Engineer: The target is a DUF86 domain-containing protein from Microbacteriaceae: MISSPDRAERWLADLDAALTASAELVSRGREAFDGDPALPLAFEALANRVGDLSKRLVAYDGQRFHEVEFSLAAKNRDFVVHHYDRLDRETLWQTVTRSFPLLHSLVQRHRVAP
The starting antibody Fv, numbered sequentially along each chain, is: VH: QVQLQESGPGLVKPSETLSLTCTVSGGSIDISRVSWGWIRQPPGKGLEWIGSITYYGSTEYNPSLKSRVTISVDTSKNQFSLKMNSMTAADTAVYYCARIVIEFNKDILVINPDYLDYWGQGTLVTVSS VL: QSALTQPPSVSGAPGQRVAISCTGSSANIGGGNGVHWYQQLPRTAPKLLIYGNSNRPSGVPDRFSGSQSGTSASLVITGLQPEDEADYFCQSYDSRLLALVFGTGTKVTVL

Backbone model:
């Protein structure tokens, strides 16, 4: 059976797309985040998708995807699912403005040097 | 013991670009859970964070300076660098490189405290014609 | 309009106690971002003194202590010694400025 392109490479591409979308929403600024209730919901959905994709990468090849940013992103997803709590507003803002750019750079590095 | 040392010209003409390099010794720049930063201090004044970079190239810049600052890393030379365009007399300062400790929350992808545990000795950069 | 404000100077005699305030906002200290302190001796680079509000790195004497409450933090020096004469800076992260921010600095004078 001929397989599609490597699953890790597809998940890295999806992760790159999700992190790119997050960066676009971040560029609208903190005032938009505070004033538009759709933005926190969109960021939470993106954080869940980033976490799910990161969980898949770590489970697929934990030696390759050993950086703590991947496993912690996966824990964001598990924390929401198992605790049914939303990330609070300030935590979400710091995650998408500081932590997602770190993860994004790692994703780009893994896409260039598989 | 990790040591950092700034190098570069001490004099820059107005409108030109400052270029500084920080050499890391006594340890590797290629380590997780730190970033490598630039801070400046005008004579007799306070400290201003310019920006920082991880070994894998993730940058964070002070938004007040971002339009004219580029930070880069060369892990093969154990060095990181600062370029700052369009220098003016207001940019005259002692420039420090530093190691910034990044601590993540144990349960979620959030940066908890980040603080500067090792500093270079600093280099005075004067902007004058 | 600094994000973290400190008194310009404090003074005390040897053996006395001095306290240095660091006043911030909900965007930095009040948002749980931690406060760190640096000592800058004359003509030297800053040196980490306190991190994470109250932790002392190895080699920092226990006469230095830090605390945080609400949107403010404090550095306390007990048993003041002549070598403590320096500038002291607090530092945090400001989530609205998206920047590491330093306090305005406090000169400690030992009388």
């Amino acid at each position: 059976m001929i397989s599609s392109p490597d699953r890790a490479e597809r998940w890295l591409a999806d992760l790159d797309a999700a992190l790119t979308a997050s960066a676009e929403l971040v560029s609208r600024g903190r005032e938009a985040f505070d004033g538009d209730p759709a933005l926190p919901l969109a960021f939470e959905a993106l954080a869940n998708r980033v976490g799910d994709l990161s969980k898949r990468l770590v489970a697929y090849d934990g030696q390759r995807f050993h950086e703590v940013e991947f496993s912690l992103a996966a824990k964001n997803r598990d924390f929401v699912v198992h605790h049914y709590d939303r990330l609070d507003r300030e935590t979400l803002w710091q995650t998408v403005t500081r932590s997602f750019p770190l993860l994004h750079s790692l994703v780009q590095r893994h896409r260039v040097a598989p | 013991q990790v040591q950092l040392q700034e190098s570069g010209p001490g004099l820059v003409k107005p409108s030109e670009t400052l270029s500084l390099t920080c050499t890391v010794s006594g340890g590797s720049i290629d380590i997780s859970r730190v970033s490598w930063g630039w801070i400046r201090q005008p004579p007799g004044k306070g400290l201003e964070w310019i920006g920082s970079i991880t070994y894998y190239g993730s940058t964070e810049y002070n938004p007040s300076l971002k339009s004219r600052v580029t930070i880069s890393v060369d892990t093969s030379k154990n060095q990181f660098s600062l370029k700052m365009n369009s220098m003016t007399a207001a940019d005259t300062a002692v420039y420090y490189c530093a190691r910034i400790v990044i601590e993540f929350n144990k349960d979620i992808l959030v940066i908890n405290p980040d603080y500067l545990d090792y500093w270079g000795q600093g280099t005075l950069v004067t902007v004058s014609s | 309009q600094s994000a973290l404000t400190q008194p310009p100077s404090v003074s005390g005699a040897p053996g006395q106690r001095v306290a240095i305030s660091c006043t911030g906002s909900s965007a930095n200290i009040g948002g749980g971002n931690g406060v760190h302190w640096y000592q800058q001796l004359p003509r030297t680079a800053p040196k980490l003194l306190i991190y994470g509000n109250s932790n002392r790195p190895s080699g920092v004497p226990d006469r230095f202590s830090g605390s945080q409450s609400g949107t403010s933090a404090s550095l306390v020096i007990t048993g003041l010694q002549p070598e403590d004469e320096a500038d002291y800076f607090c530092q945090s992260y400001d989530s609205r400025l998206l920047a590491l921010v330093f306090g305005t600095g406090t000169k400690v004078t030992v009388l």

Analyst: All structures and outcomes here come from computational prediction, not from an assay.

Engineer: Step one is heavy R33K + light S95A + light L98N. Heavy R33 rests on target V68. Light S95 hydrogen-bonds to target E90 and, through backbone, W93, while light L98 touches target T97. With only these differences, would predicted binding stay the same?

Analyst: No, it would fall sharply, so the start remains the incumbent. Light A95 touches target Q94 but loses both hydrogen bonds, and the other two replacements only graze the target. Any of these losses could contribute.

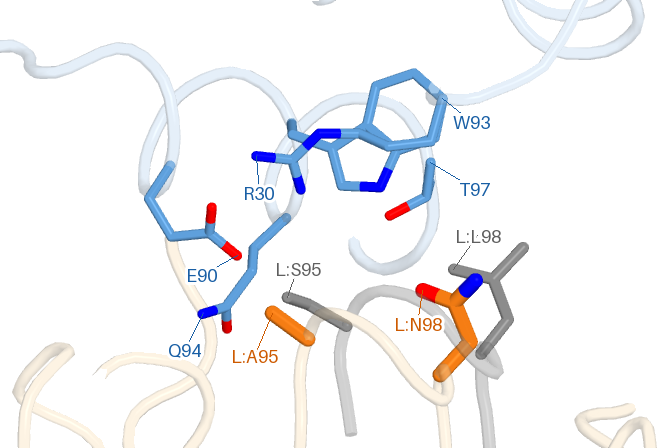
Light S95A + light L98N near target E90, W93, Q94 and T97, with old side chains gray, new ones orange and target residues blue. The close-ups each come from a single predicted structure, whose polar contacts are dashed; the text goes by what most predictions agree on, which may be fewer bonds.

Engineer: Next is heavy L109F, in CDR-H3. The leucine sits among target E69, L72, A73, S99 and F100, with backbone hydrogen bonds to N76, T95 and S99. Is predicted binding better or worse?

Analyst: Better, and this becomes the incumbent. Phenylalanine keeps those interactions and adds packing against target N76, T95 and L103, although heavy Y55 loses contact with target R109. The larger ring probably fills this partly hydrophobic pocket between helices more completely.

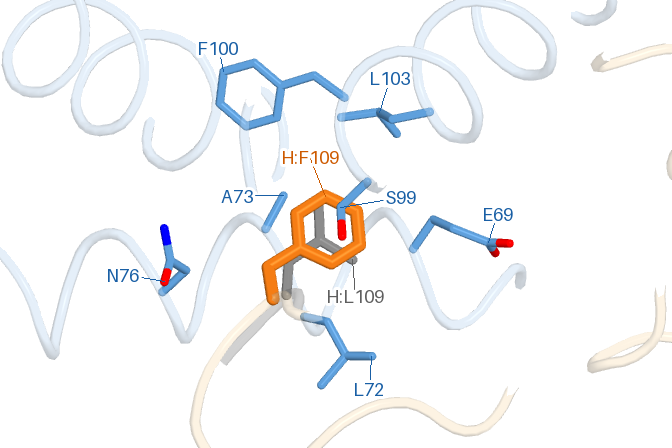
Heavy L109F among target L72, A73, F100 and L103.

Engineer: Take heavy Y56R + light S95K. Heavy Y56 hydrogen-bonds to target E69 and lies against S105, L106 and R109. Light S95 now also bonds to target R30. Is modelled binding impaired?

Analyst: Yes, severely. No reliable pose emerges, so the incumbent stays. Each substitution puts positive charge near a target arginine, making repulsion plausible but unconfirmed.

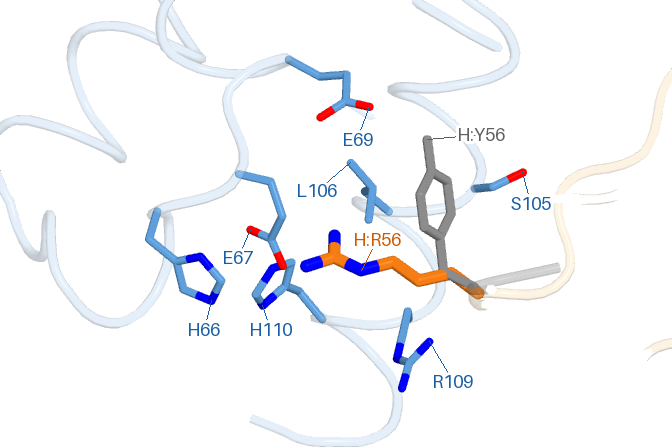
Heavy Y56R, laid onto the earlier pose, near target E69, L106 and R109.

Engineer: Consider heavy T54S + heavy D114K + light N33R. Heavy T54 grazes target L102, heavy D114 forms a salt bridge with target R98, and light N33 hydrogen-bonds to target Q94. Would predicted binding hold steady?

Analyst: No, it would drop steeply, with no dependable pose, and none is kept. Reversing the charge facing target R98 is a likely cause, though it isn't tested alone.

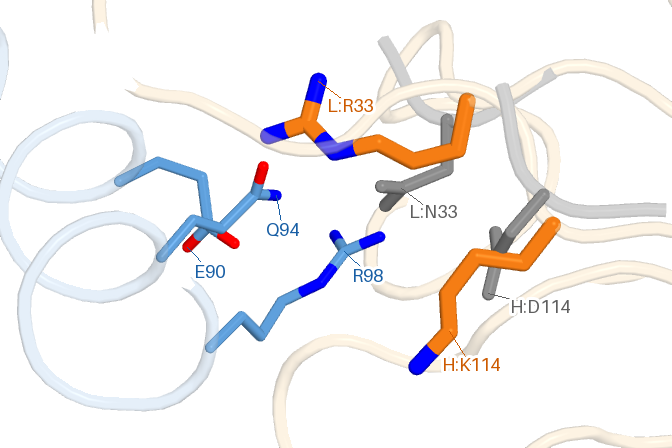
Light N33R + heavy D114K near target E90, Q94 and R98.

Engineer: Heavy F109A replaces the ring in the pocket around target L72 and F100. Should I expect stronger or weaker binding?

Analyst: Weaker, so phenylalanine stays. Alanine retains only a contact with target L72 and the backbone bond to S99. Phenylalanine beats both leucine and alanine, suggesting that hydrophobic bulk fills the pocket and helps seat the loop's backbone.

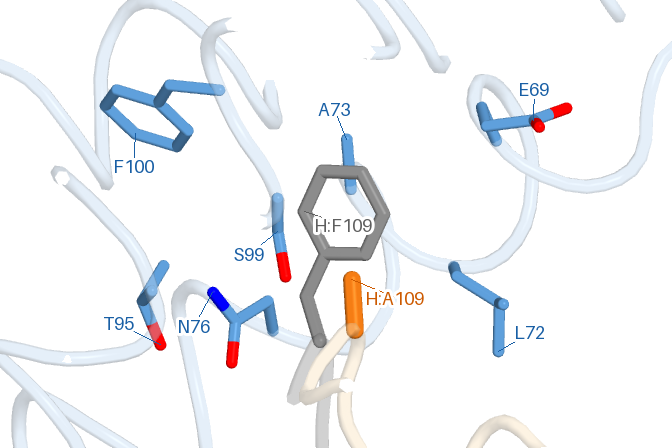
Heavy F109A among target L72, N76, S99 and F100.

Engineer: Now heavy S58A + heavy I108L + light R96Y. Heavy S58 touches target L102 and hydrogen-bonds to S105 and the P101 backbone. Heavy I108 meets target F79. Light R96, in CDR-L3, salt-bridges target D34 but lies against R30. Does predicted binding suffer?

Analyst: Not at all; it improves, and all three enter the incumbent. Heavy A58 gives up its hydrogen bonds but still touches target L102, and heavy L108 stays on target F79. Light Y96 lies against target R30 and hydrogen-bonds to both it and D34. Relief of arginine repulsion may help, but the credit belongs to the set.

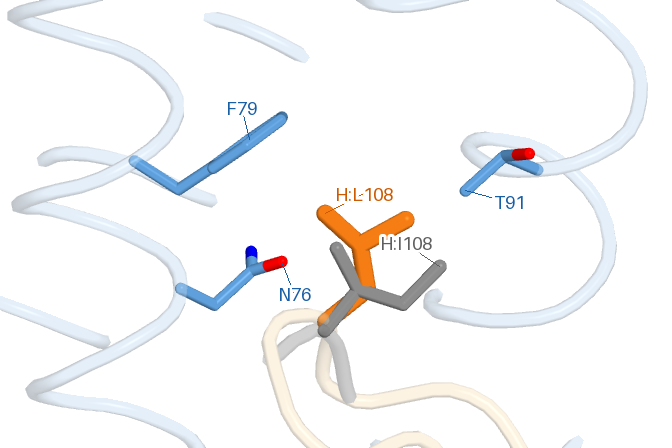
Heavy I108L near target N76, F79 and T91.

Engineer: Heavy Y55, in CDR-H2, only brushes target E67 and R109. Would heavy Y55D leave predicted binding unchanged?

Analyst: No, it would decrease, so tyrosine stays. Aspartate just skims target R109. Elsewhere, heavy Y56 loses target L102 and light Y96 loses its bond to target R30. Perhaps the acid sits poorly near target E67, or the ring supports its loop.

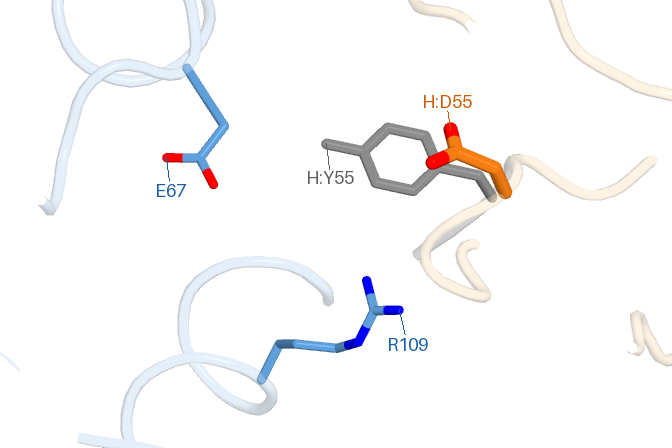
Heavy Y55D near target E67 and R109.

Engineer: What about heavy Y56D + heavy F109D + light N33H? Heavy Y56 spans target E69 and the L102 to R109 stretch, heavy F109 fills its pocket, and light N33 bonds to target Q94. Better or worse in the prediction?

Analyst: Much worse, and the incumbent stands. The antibody adopts a different pose: heavy D56 meets target H82, light H33 meets target V68 and the H66 backbone, and heavy D109 has no stable partner. Swapping two well-packed rings for acids probably undermines the original fit, since burying charge is costly.

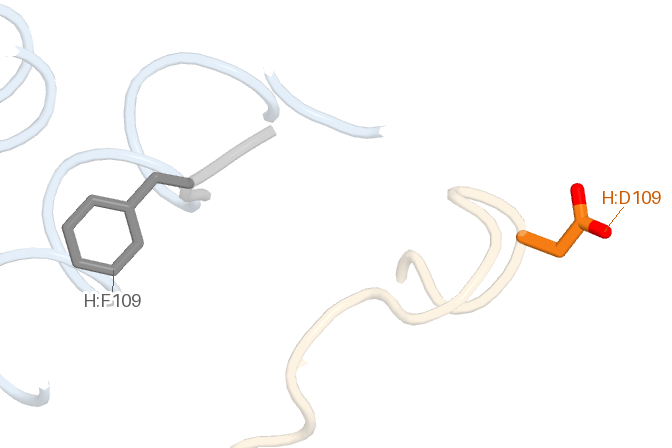
Heavy F109D, with the old binder laid onto the new pose and no target residue close enough to draw.

Engineer: Next, heavy V110S + light S95V + light Y96D. Heavy V110 skims target T91, Q94, T95 and S99. Light S95 bonds to target R30, E90 and W93, and light Y96 to target R30 and D34. Is expected binding impaired?

Analyst: Yes, greatly, so none carries forward. Heavy S110 only grazes target T91, light V95 only grazes target E90, and light D96 makes no lasting contact. The lost CDR-L3 hydrogen bonds may explain much of it.

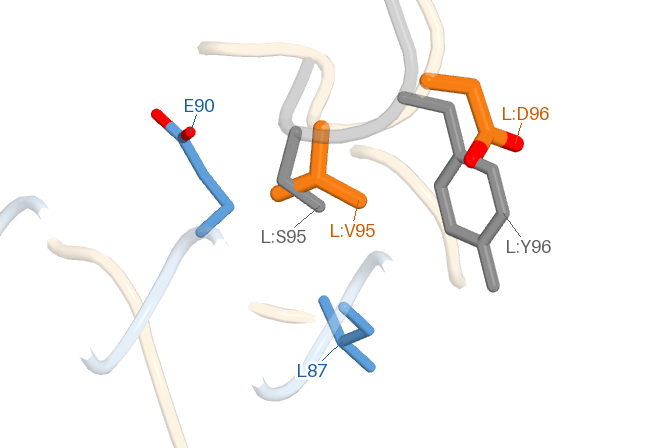
Light S95V + light Y96D near target L87 and E90, with the old binder laid onto the new pose.

Engineer: Light L100 makes only faint contact with target R98. With light L100F alone, would predicted binding remain the same?

Analyst: Yes, about the same, and the incumbent keeps leucine. Phenylalanine is just as marginal against target R98, so its extra bulk apparently finds little to grip.

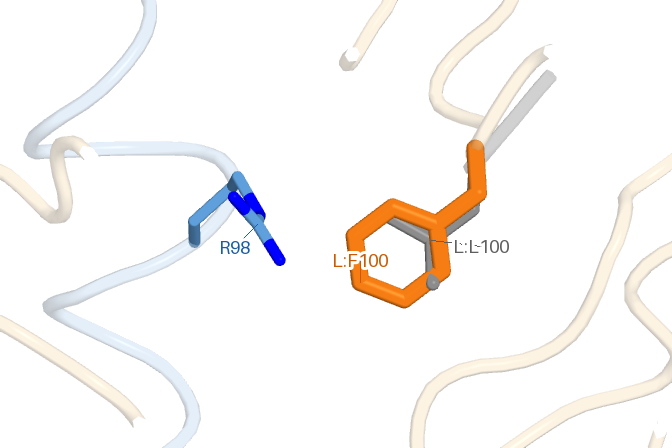
Light L100F beside target R98.

Engineer: Take heavy V110L + light Y93D + light Y96E. Heavy V110 lies loosely near target T91 and Q94, light Y93 rests on target R98, and light Y96 links target R30 and D34. Should I expect tighter or looser binding?

Analyst: Far looser, with no trustworthy pose, so the incumbent is retained. Acids might seem suited to nearby arginines, but they sacrifice aromatic packing, and light E96 could repel target D34. The larger heavy L110 may also contribute.

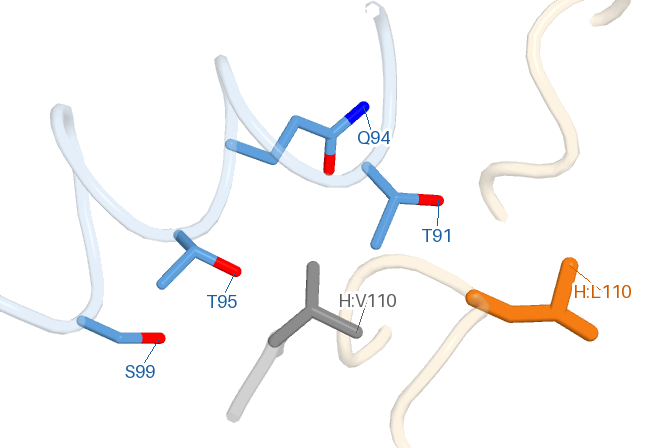
Heavy V110L, laid onto the earlier pose, near target T91, Q94, T95 and S99.

Engineer: Now heavy T54I + light Y96A. The threonine brushes target L102, and the tyrosine bonds to target R30 and D34. Is predicted binding harmed?

Analyst: Yes, it weakens, and neither is kept. Heavy I54 now presses on target L102, while heavy Y56 trades that contact for packing on target E69. Light A96 scarcely reaches target R30. Losing tyrosine's ring and hydroxyl may outweigh any gain from isoleucine.

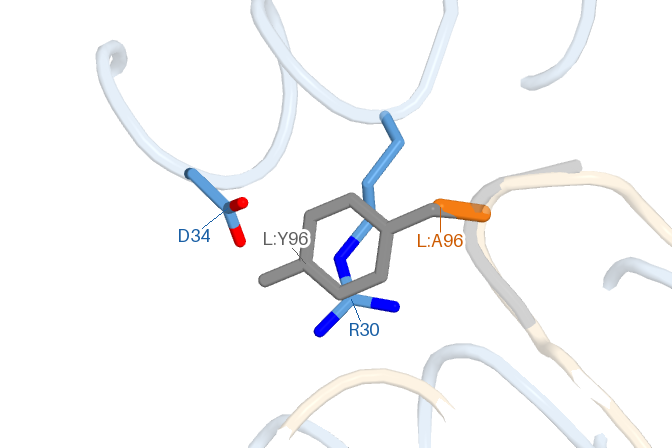
Light Y96A near target R30 and D34.

Engineer: Heavy I102L + heavy P113S changes two CDR-H3 residues with no consistent target contact. Would modelled binding be unaffected?

Analyst: No, it would increase, and both join the incumbent. Heavy L102 only brushes the target's own L102, and heavy S113 still has no steady partner. Heavy Y56 gains packing on target E69, while heavy F104 loses target V68 and heavy F109 loses packing on target T95. These contacts don't explain the gain; loop shape might.

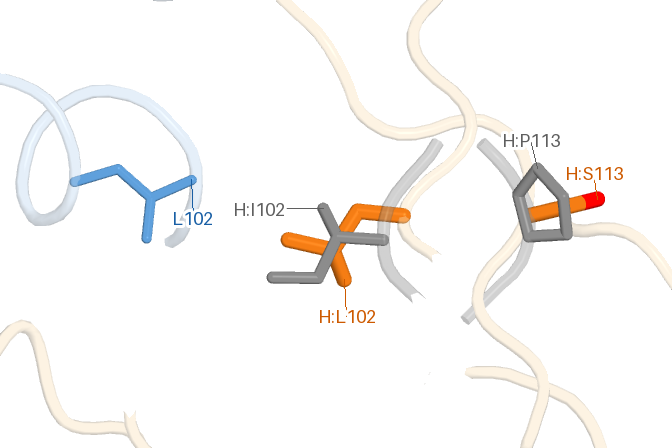
Heavy I102L + heavy P113S near target L102.

Engineer: Consider heavy D107Y + light Y96F + light L98W. Heavy D107 touches target F79, light Y96 rests on and bonds to target R30, and light L98 meets target T97. Is predicted binding better or worse?

Analyst: Far worse, so the incumbent stays. Heavy Y107 still touches target F79, light F96 keeps its packing but loses the hydrogen bond, and light W98 reaches target V26, W93 and T97. The missing hydroxyl or added bulk could be responsible.

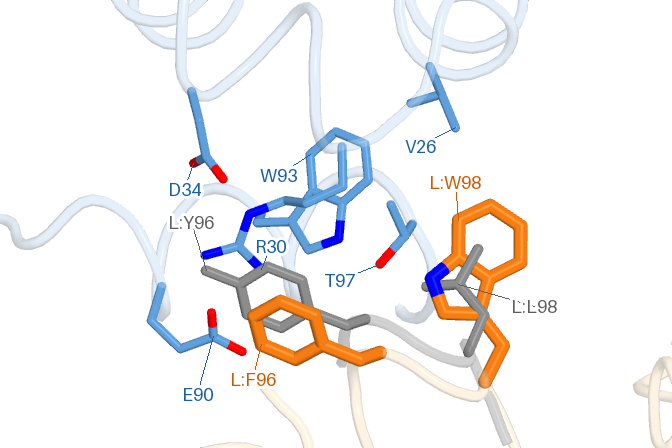
Light L98W + light Y96F near target V26, R30, W93 and T97.

Engineer: Which design is best overall?

Analyst: The one carrying heavy S58A + I102L + I108L + L109F + P113S and light R96Y. It has a confidently modelled interface and is predicted to bind far better than the start: VH: QVQLQESGPGLVKPSETLSLTCTVSGGSIDISRVSWGWIRQPPGKGLEWIGSITYYGATEYNPSLKSRVTISVDTSKNQFSLKMNSMTAADTAVYYCARIVLEFNKDLFVINSDYLDYWGQGTLVTVSS VL: QSALTQPPSVSGAPGQRVAISCTGSSANIGGGNGVHWYQQLPRTAPKLLIYGNSNRPSGVPDRFSGSQSGTSASLVITGLQPEDEADYFCQSYDSYLLALVFGTGTKVTVL

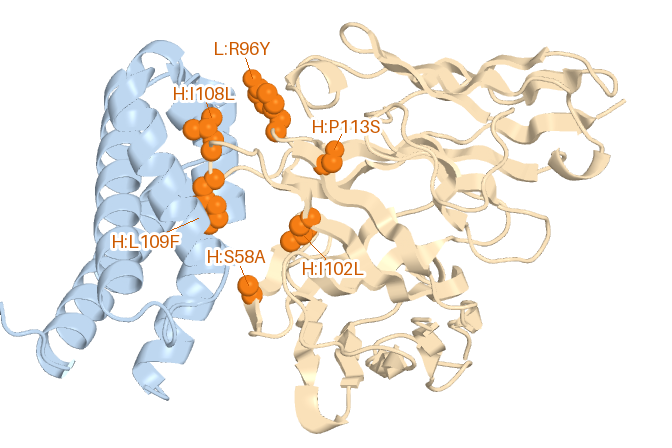
The final complex, with the target pale blue, the binder pale orange and side chains that differ from the start as orange spheres.

Engineer: What does this target want from a binder?

Analyst: Most clearly, the predictions favor a large hydrophobic side chain at heavy 109, with phenylalanine the best tried. Evidence from contacts and grouped substitutions also favors tyrosine at heavy 56 against target E69 and L106, hydrophobic heavy F104 and L108 on target L72 and F79 respectively, and acidic heavy E60 and D114 around target R98. On the light chain, it favors Y93 against target R98 and hydroxyl-bearing S95 and Y96 near target E90 and R30.

The predictions argue against shrinking heavy 109 or putting aspartate at heavy 55. More tentatively, avoid replacing interface aromatics with charged residues, placing positive charge beside the target's arginines, or removing the CDR-L3 hydroxyls.